Side-chain replacements in a nanobody against an Smr/MutS family protein

The starting design is a 124-residue nanobody with no reliably predicted position on its target, an Smr/MutS family protein from the Terrabacteria group (possibly a single domain of it). All structures and binding effects described here are computed, not measured in a laboratory.

Target sequence: MKKMHEDIFIKNYPTLDLHGYDRDTASLIVNEFISDNHKLQNHNLVIIHGIGSGIVRKAVYETLLANELVLEYKLHNYNLGMTIVKIK

Starting nanobody: EVQLLESGGGEVQPGGSLRLSCAASGFLETYSISSWYRQAPGKQREWVSTIALNIRPTYAESVKGRFTISRDNAKNTLYLQMSSLRAEDTAVYYCAKRVVDDDDGEWVILRKYWGQGTLVTVKP

In silico complex, binder last:
């Protein structure tokens, strides 16, 4: 419950929409998105990966695990097609 | 508790080879990123190589073509095969693992663990 109080600010987080990308392209774009926002000191991000078969979502999570700028992430409680990411 | 133990260091002549090992315990490593780092005397720790979940490994430019990272998932062991060793490769080598640590079931928290290091000395 206390982690959900930040949901009111999600509308203002930088958002990356990955609809229509394959897994390899999604990984590259996610890393670029994180790098760019790290430089801009934006620490809370949203990645829209969709629900579908879960292939893009899995690629996103593998990318987040590999990116040392990523501190934590969470599937959105109500929109299962999006993930909230906290970075350095 | 995750514990990492490096081994395989020692003295070697220039041009020689060594294989380092890093045994991990404490968790089943379903989702982890494994890396080697090194620290020469008086210098900052520098990244050497990274491997993840059977994905193509990456290397620092200074070691490309000479070092090979691999892992044995059944033994939960990370390796670094070093060849064509040079004096500038002399350092304490550390393994590091970045693992999922889920404190409350909602957020996936990523934590990094370090071993104690193993010394590699390349003779002049």
């Amino acid at each position: 419950m206390k982690k959900m109080h930040e949901d009111i600010f999600i509308k203002n987080y930088p958002t990356l929409d990955l609809h229509g990308y394959d897994r390899d392209t999604a990984s590259l774009i996610v890393n670029e998105f994180i790098s760019d926002n790290h430089k801009l000191q934006n620490h809370n991000l949203v990645i829209i990966h969709g629900i579908g078969s879960g292939i893009v979502r899995k690629a996103v999570y593998e990318t987040l695990l590999a990116n040392e700028l990523v501190l934590e992430y969470k599937l959105h409680n109500y929109n299962l097609g999006m993930t909230i990411v906290k970075i350095k | 508790e995750v514990q990492l133990l490096e081994s395989g260091g020692g003295e070697v002549q220039p041009g020689g080879s060594l294989r380092l090992s890093c045994a991990a315990s404490g968790f089943l490593e379903t989702y982890s990123i494994s890396s080697w780092y090194r620290q020469a005397p008086g210098k900052q720790r520098e990244w050497v190589s990274t491997i993840a979940l059977n994905i193509r490994p990456t290397y620092a430019e200074s070691v490309k073509g000479r070092f090979t990272i691999s892992r044995d998932n059944a033994k939960n062991t990370l390796y670094l095969q070093m060849s064509s060793l040079r004096a500038e490769d002399t350092a304490v080598y550390y393994c590091a693992k970045r693992v999922v640590d889920d404190d409350d079931g909602e957020w996936v928290i990523l934590r990094k663990y370090w071993g104690q290091g193993t010394l590699v000395t390349v003779k002049p």

Numbering runs sequentially along each chain, not by an antibody scheme. Every replacement is in the nanobody's binding loops (CDR1 to CDR3), and each variant builds on the best design so far, called the current lead.

1. What happens with tyrosine in place of Ser32 in CDR1, plus glutamine in place of Glu106 and aspartate in place of Trp107 in CDR3? The combination is predicted to impair binding. Neither design docks reliably, so contacts cannot explain why.

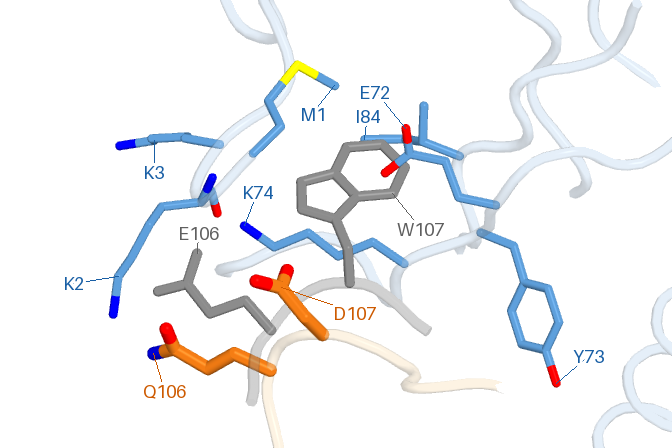
Aspartate in place of Trp107 and glutamine in place of Glu106, with old side chains gray, new ones orange, and target residues including Glu72, Tyr73 and Lys74 blue. Dashes in these pictures mark polar contacts in a single prediction; the description keeps to bonds found in a majority of the models.

2. How does aspartate in place of Trp107 fare alongside isoleucine in place of Ser32? This pair is also predicted to impair binding, and the nanobody's position stays uncertain.

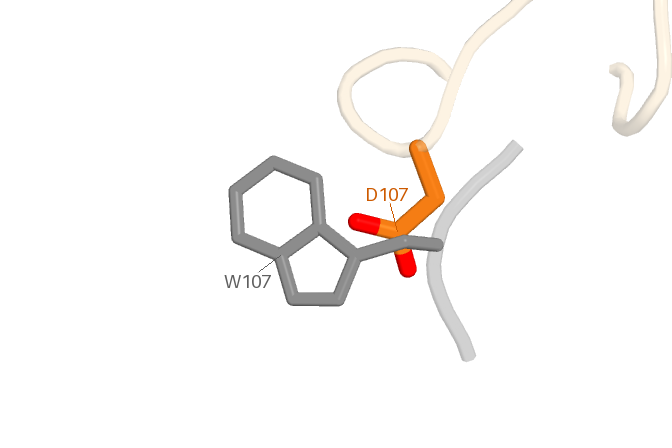
Aspartate in place of Trp107 in superimposed designs, with no target residue near enough to draw.

3. What about leucine in place of Ser32, with histidine in place of Ile109 in CDR3? Predicted binding is about the same, so the starting design remains the current lead. Contacts do emerge: Leu32 rests against target Leu65, and His109 touches and hydrogen-bonds to target Glu72.

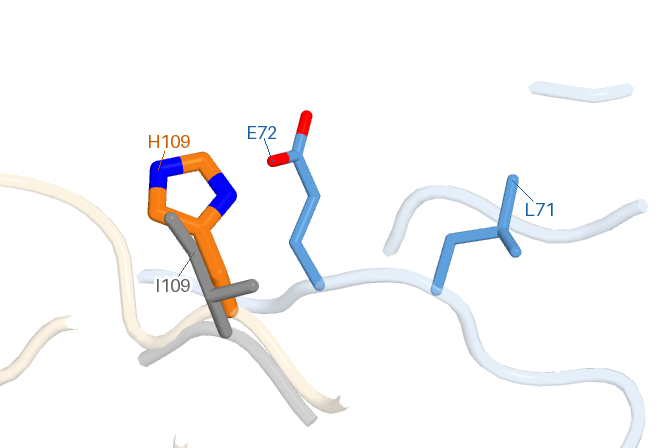
Histidine in place of Ile109, beside target Leu71 and Glu72.

4. What follows from leucine in place of Arg98 and isoleucine in place of Val108, both in CDR3? Together they are predicted to impair binding. There is no dependable pose from which to infer a cause.

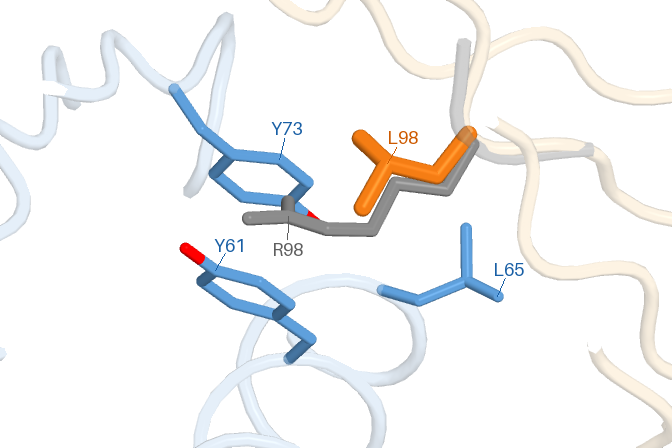
Leucine in place of Arg98 in superimposed designs, with target Tyr61, Leu65 and Tyr73.

5. How does the nanobody respond to arginine in place of Tyr31 in CDR1, with tyrosine in place of Arg98 and isoleucine in place of Leu110 in CDR3? Impaired binding is the prediction, again without a settled position on the target.

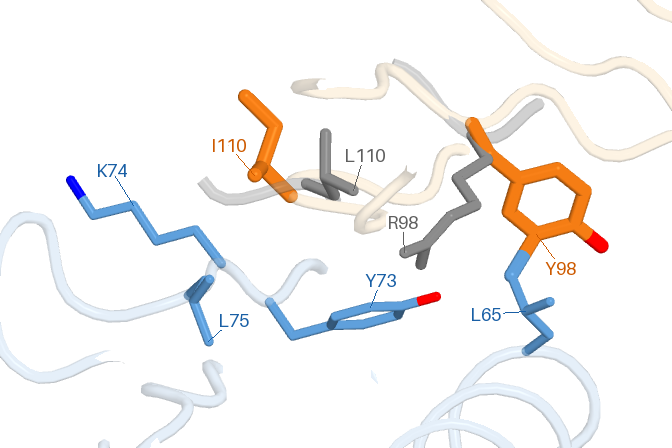
Tyrosine in place of Arg98 and isoleucine in place of Leu110 in superimposed designs, with target Leu65, Tyr73, Lys74 and Leu75.

6. What do two new charges in CDR3 do, glutamate in place of Trp107 and lysine in place of Ile109? They are predicted to impair binding, and docking remains unresolved. Every variant lacking Trp107 has fallen behind, which suggests its large aromatic ring is useful, although it is never replaced alone.

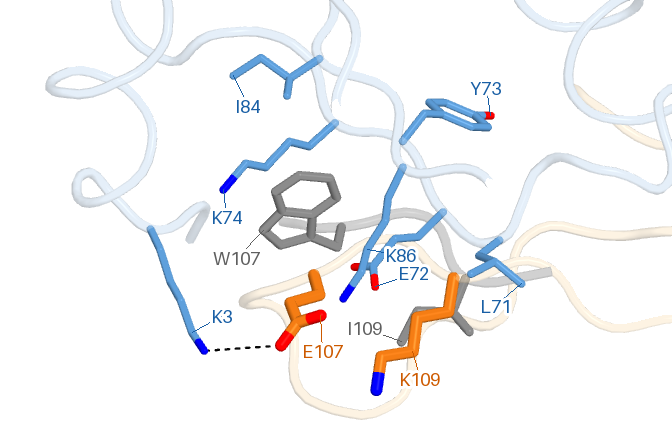
Glutamate in place of Trp107 and lysine in place of Ile109, with target residues including Glu72, Lys74, Ile84 and Lys86.

7. What comes of two conservative CDR1 replacements, phenylalanine in place of Tyr31 and leucine in place of Ile33? Predicted binding hardly changes, and neither is kept. Phe31 meets target Leu65 and Leu33 meets target Ala66, nonpolar contacts on a helix that bring no clear advantage here.

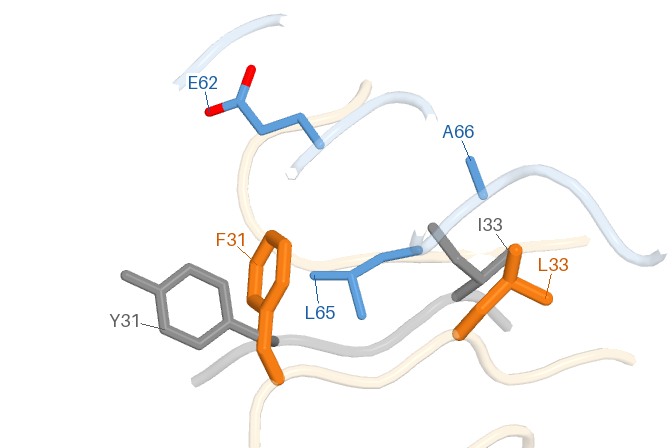
Phenylalanine in place of Tyr31 and leucine in place of Ile33, with target Glu62, Leu65 and Ala66.

8. What if arginine in place of Tyr31 and leucine in place of Arg98 join tyrosine in place of Glu106? The set is predicted to impair binding. Its placement is too uncertain to interpret, and the starting design still leads.

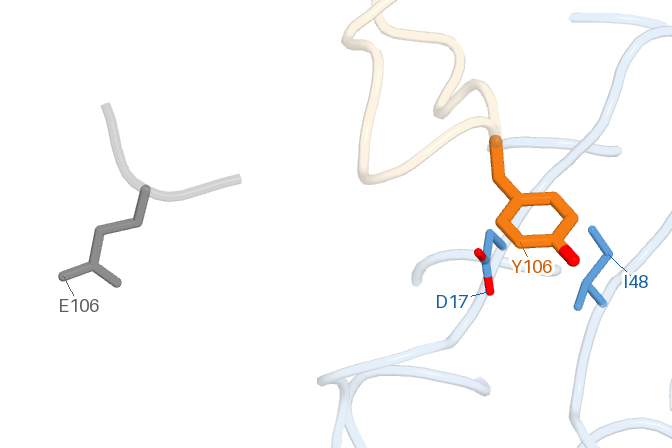
Tyrosine in place of Glu106 in superimposed designs, with target Asp17 and Ile48.

9. What is the effect of valine in place of Ile33 and leucine in place of Val108? This pair is predicted to improve binding greatly, and the variant becomes the current lead. Val33 nestles against Glu62, Leu65 and Ala66 on the target helix. Leu108 lies against Tyr73 on a target strand, and their backbones share a hydrogen bond. The smaller valine may let CDR1 sit closer while CDR3 pairs with the strand, but the two contributions cannot be separated.

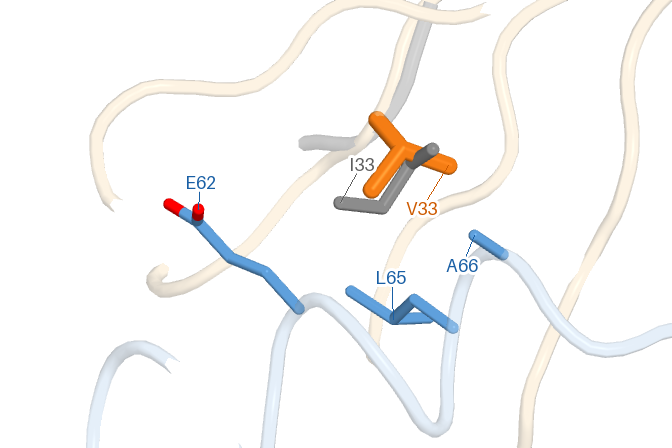
Valine in place of Ile33 in superimposed designs, with target Glu62, Leu65 and Ala66.

10. What about isoleucine in place of Tyr31, with serine in place of Arg56 in CDR2? In the current lead, Tyr31 contacts target Lys58 and Tyr61, and Arg56 forms a salt bridge with target Asp24. The replacements are predicted to impair binding. Ile31 touches target Leu65 instead, and the short, neutral Ser56 only grazes Asp24, making the lost salt bridge a plausible cause.

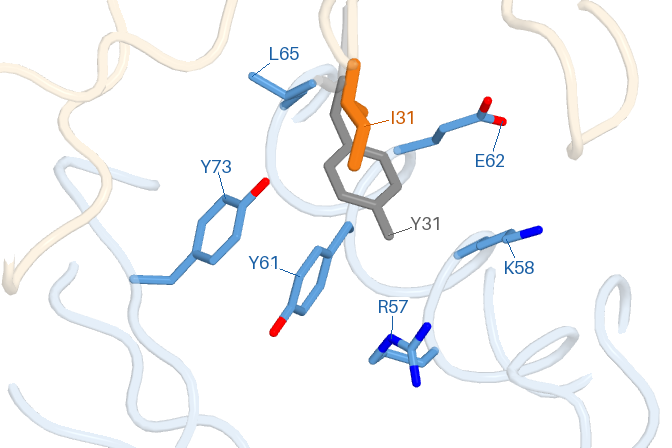
Isoleucine in place of Tyr31, with target residues including Lys58, Tyr61 and Leu65.

11. How do tyrosine in place of Leu53 in CDR2 and histidine in place of Arg98 fare? The Leu53 backbone hydrogen-bonds to target Glu62. Arg98 bonds to the target backbone at Leu65, Asn67 and Val70 and forms a salt bridge with target Glu68. Predicted binding is essentially unchanged, so the current lead stays. Tyr53 keeps the backbone bond, while His98 holds only Leu65, and Tyr31 leaves target Lys58. A new backbone hydrogen bond between nanobody Leu110 and target Leu71 may offset these losses.

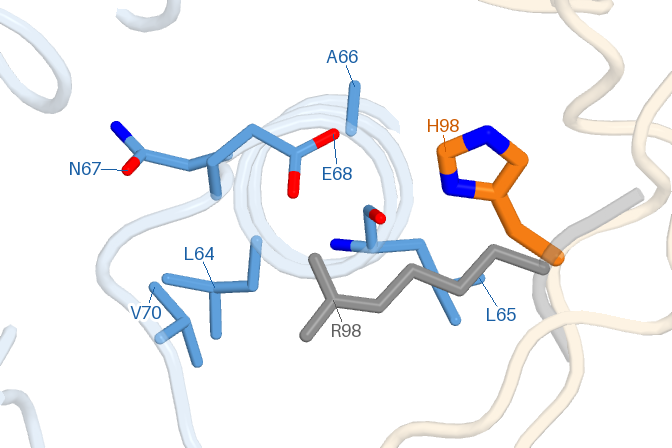
Histidine in place of Arg98, with target residues including Leu65, Asn67, Glu68 and Val70.

12. What happens with arginine in place of Ala52 in CDR2 and valine in place of Ile109? Ala52 sits against target Glu62, and Ile109 just brushes target Glu72. This variant is predicted to impair binding. Val109 now rests on Glu72 and CDR3 gains other contacts, but Arg52 scarcely reaches target Ala66, and CDR1 loses contacts with target Lys58, Tyr61 and Glu62. Arginine may be too bulky to fit beside the helix.

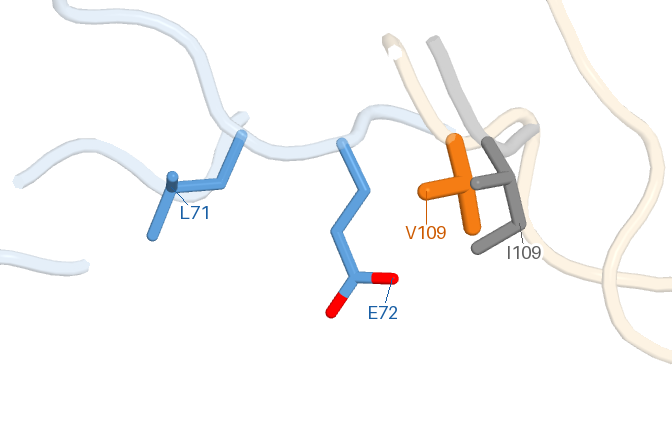
Valine in place of Ile109, beside target Leu71 and Glu72.

13. What results from serine in place of Asn54 in CDR2 and glycine in place of Glu106? Asn54 touches target Lys58 and hydrogen-bonds to target Glu62, while Glu106 lies against target Lys74, near the like-charged target Glu6. The pair is predicted to impair binding. Ser54 preserves the hydrogen bonds, but Gly106 has almost no contact with Lys74. That loss, or glycine's added flexibility, may be responsible.

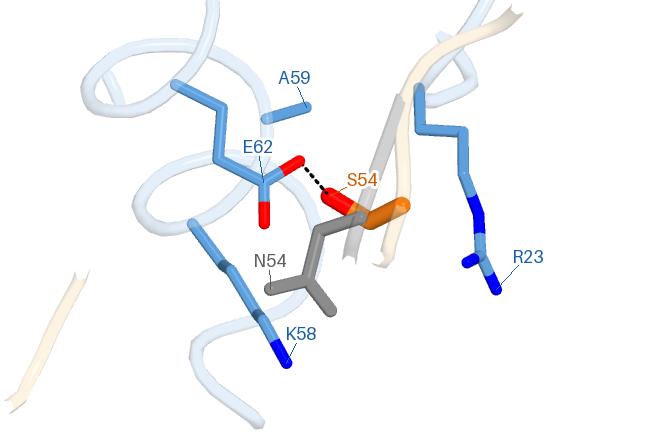
Serine in place of Asn54, with target Arg23, Lys58, Ala59 and Glu62.

14. What about isoleucine in place of Tyr31, proline in place of Leu53 and, in CDR3, proline in place of Val100? On the target helix, Tyr31 touches Lys58 and Tyr61, Leu53 bonds to Glu62, and Val100 meets Leu65. The trio is predicted to improve binding and is carried into the current lead. Ile31 spans target Tyr61, Glu62 and Leu65, and Pro100 stays on Leu65. Pro53, lacking a backbone NH, gives up its bond, but hydrogen bonds appear from Asn54 to target Arg23 and from Leu110 to target Leu71. The prolines may steady the loops, though no replacement can be credited alone.

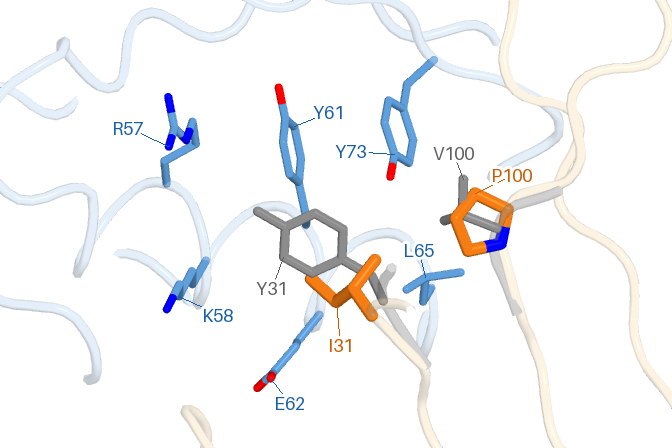
Isoleucine in place of Tyr31 and proline in place of Val100, with target residues including Tyr61, Glu62, Leu65 and Tyr73.

15. What do serine in place of Asp104 in CDR3 and isoleucine in place of Leu108 do? Asp104 has no consistent target contact, and Leu108 pairs with target Tyr73. Predicted binding stays level, and neither replacement is adopted. Ser104 also finds no steady partner, and Ile108 retains the packing and backbone bond, although Ile109 slips off target Glu72. The strand pairing seems to tolerate either side chain.

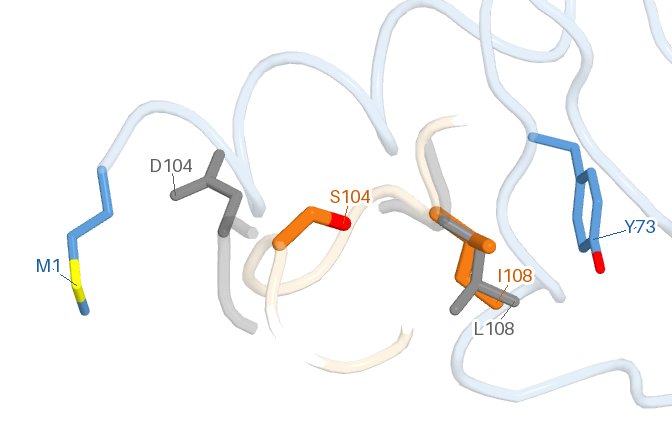
Isoleucine in place of Leu108 and serine in place of Asp104, with target Met1 and Tyr73.

16. How does the current lead respond to aspartate in place of Ser32, tryptophan in place of Val33 and tyrosine in place of Asp104? Ser32 skims target Leu65, Val33 contacts target Glu62, Leu65 and Ala66, and Asp104 has no steady partner. These replacements are predicted to impair binding severely, and the defined pose disappears. Tryptophan probably overfills the space valine occupies, though a new charge beside the nonpolar Leu65 could contribute.

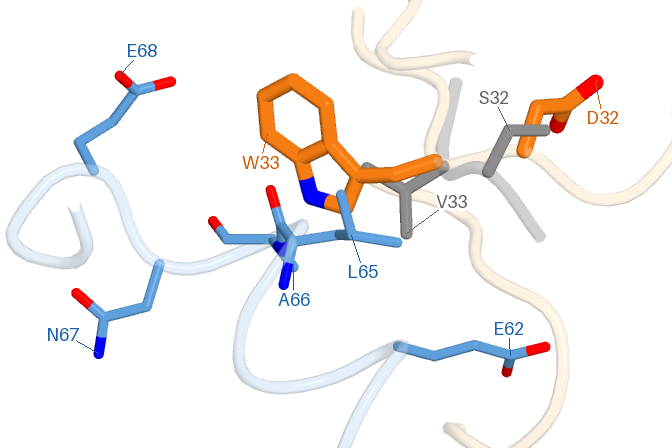
Tryptophan in place of Val33 and aspartate in place of Ser32, overlaid on the earlier pose with target residues including Glu62, Leu65 and Ala66.

17. What if serine in place of Asn54 comes with phenylalanine in place of Leu108? Asn54 hydrogen-bonds to target Arg23 and Glu62 and touches target Lys58, while Leu108 pairs with target Tyr73. Binding is predicted to improve, making this the current lead. Ser54 loses the Arg23 bond, keeps those to Glu62, and fits against target Lys58 and Ala59. Phe108 keeps the backbone bond, and its ring may pack better on Tyr73. Ser54's presence here also points toward Gly106 as the problem in variant 13, although the backgrounds differ.

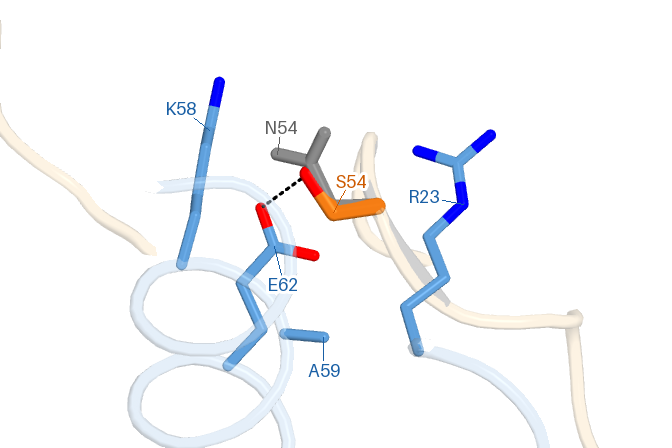
Serine in place of Asn54, beside target Arg23, Lys58, Ala59 and Glu62.

Variant 17 is the best design overall, with a confidently modelled interface and far better predicted binding than the start. It carries Ile31, Val33, Pro53, Ser54, Pro100 and Phe108.

Final nanobody: EVQLLESGGGEVQPGGSLRLSCAASGFLETISVSSWYRQAPGKQREWVSTIAPSIRPTYAESVKGRFTISRDNAKNTLYLQMSSLRAEDTAVYYCAKRVPDDDDGEWFILRKYWGQGTLVTVKP

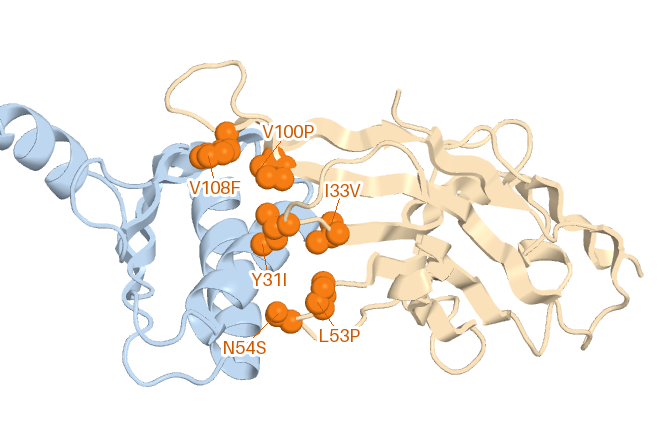
The final complex, with the target pale blue, the nanobody pale orange, and side chains that differ from the start as orange spheres.

On the target helix around Glu62 and Leu65, the predictions favor compact side chains: nonpolar Ile31, Val33, Ala52 and Pro100 on the nanobody, with Ser54 and the Ile55 backbone supplying hydrogen bonds to Glu62. Along the target strand, they favor hydrophobic residues at nanobody positions 108 and 110, whose backbones pair with Tyr73 and Leu71, and a broad ring at 107 that reaches across to target Ile84 and Lys86.

Complementary charges surround these patches, with nanobody Arg56, Glu106 and Lys112 meeting target Asp24, Lys74 and Glu68, respectively. Nanobody position 98 appears to suit a donor that can hydrogen-bond to the target backbone, such as arginine or histidine. Because replacements always come in groups, these preferences are inferences, but the predictions argue against bulk at 33 or 52, an acidic residue at 107, and stripping the charged side chains from 56 or 106.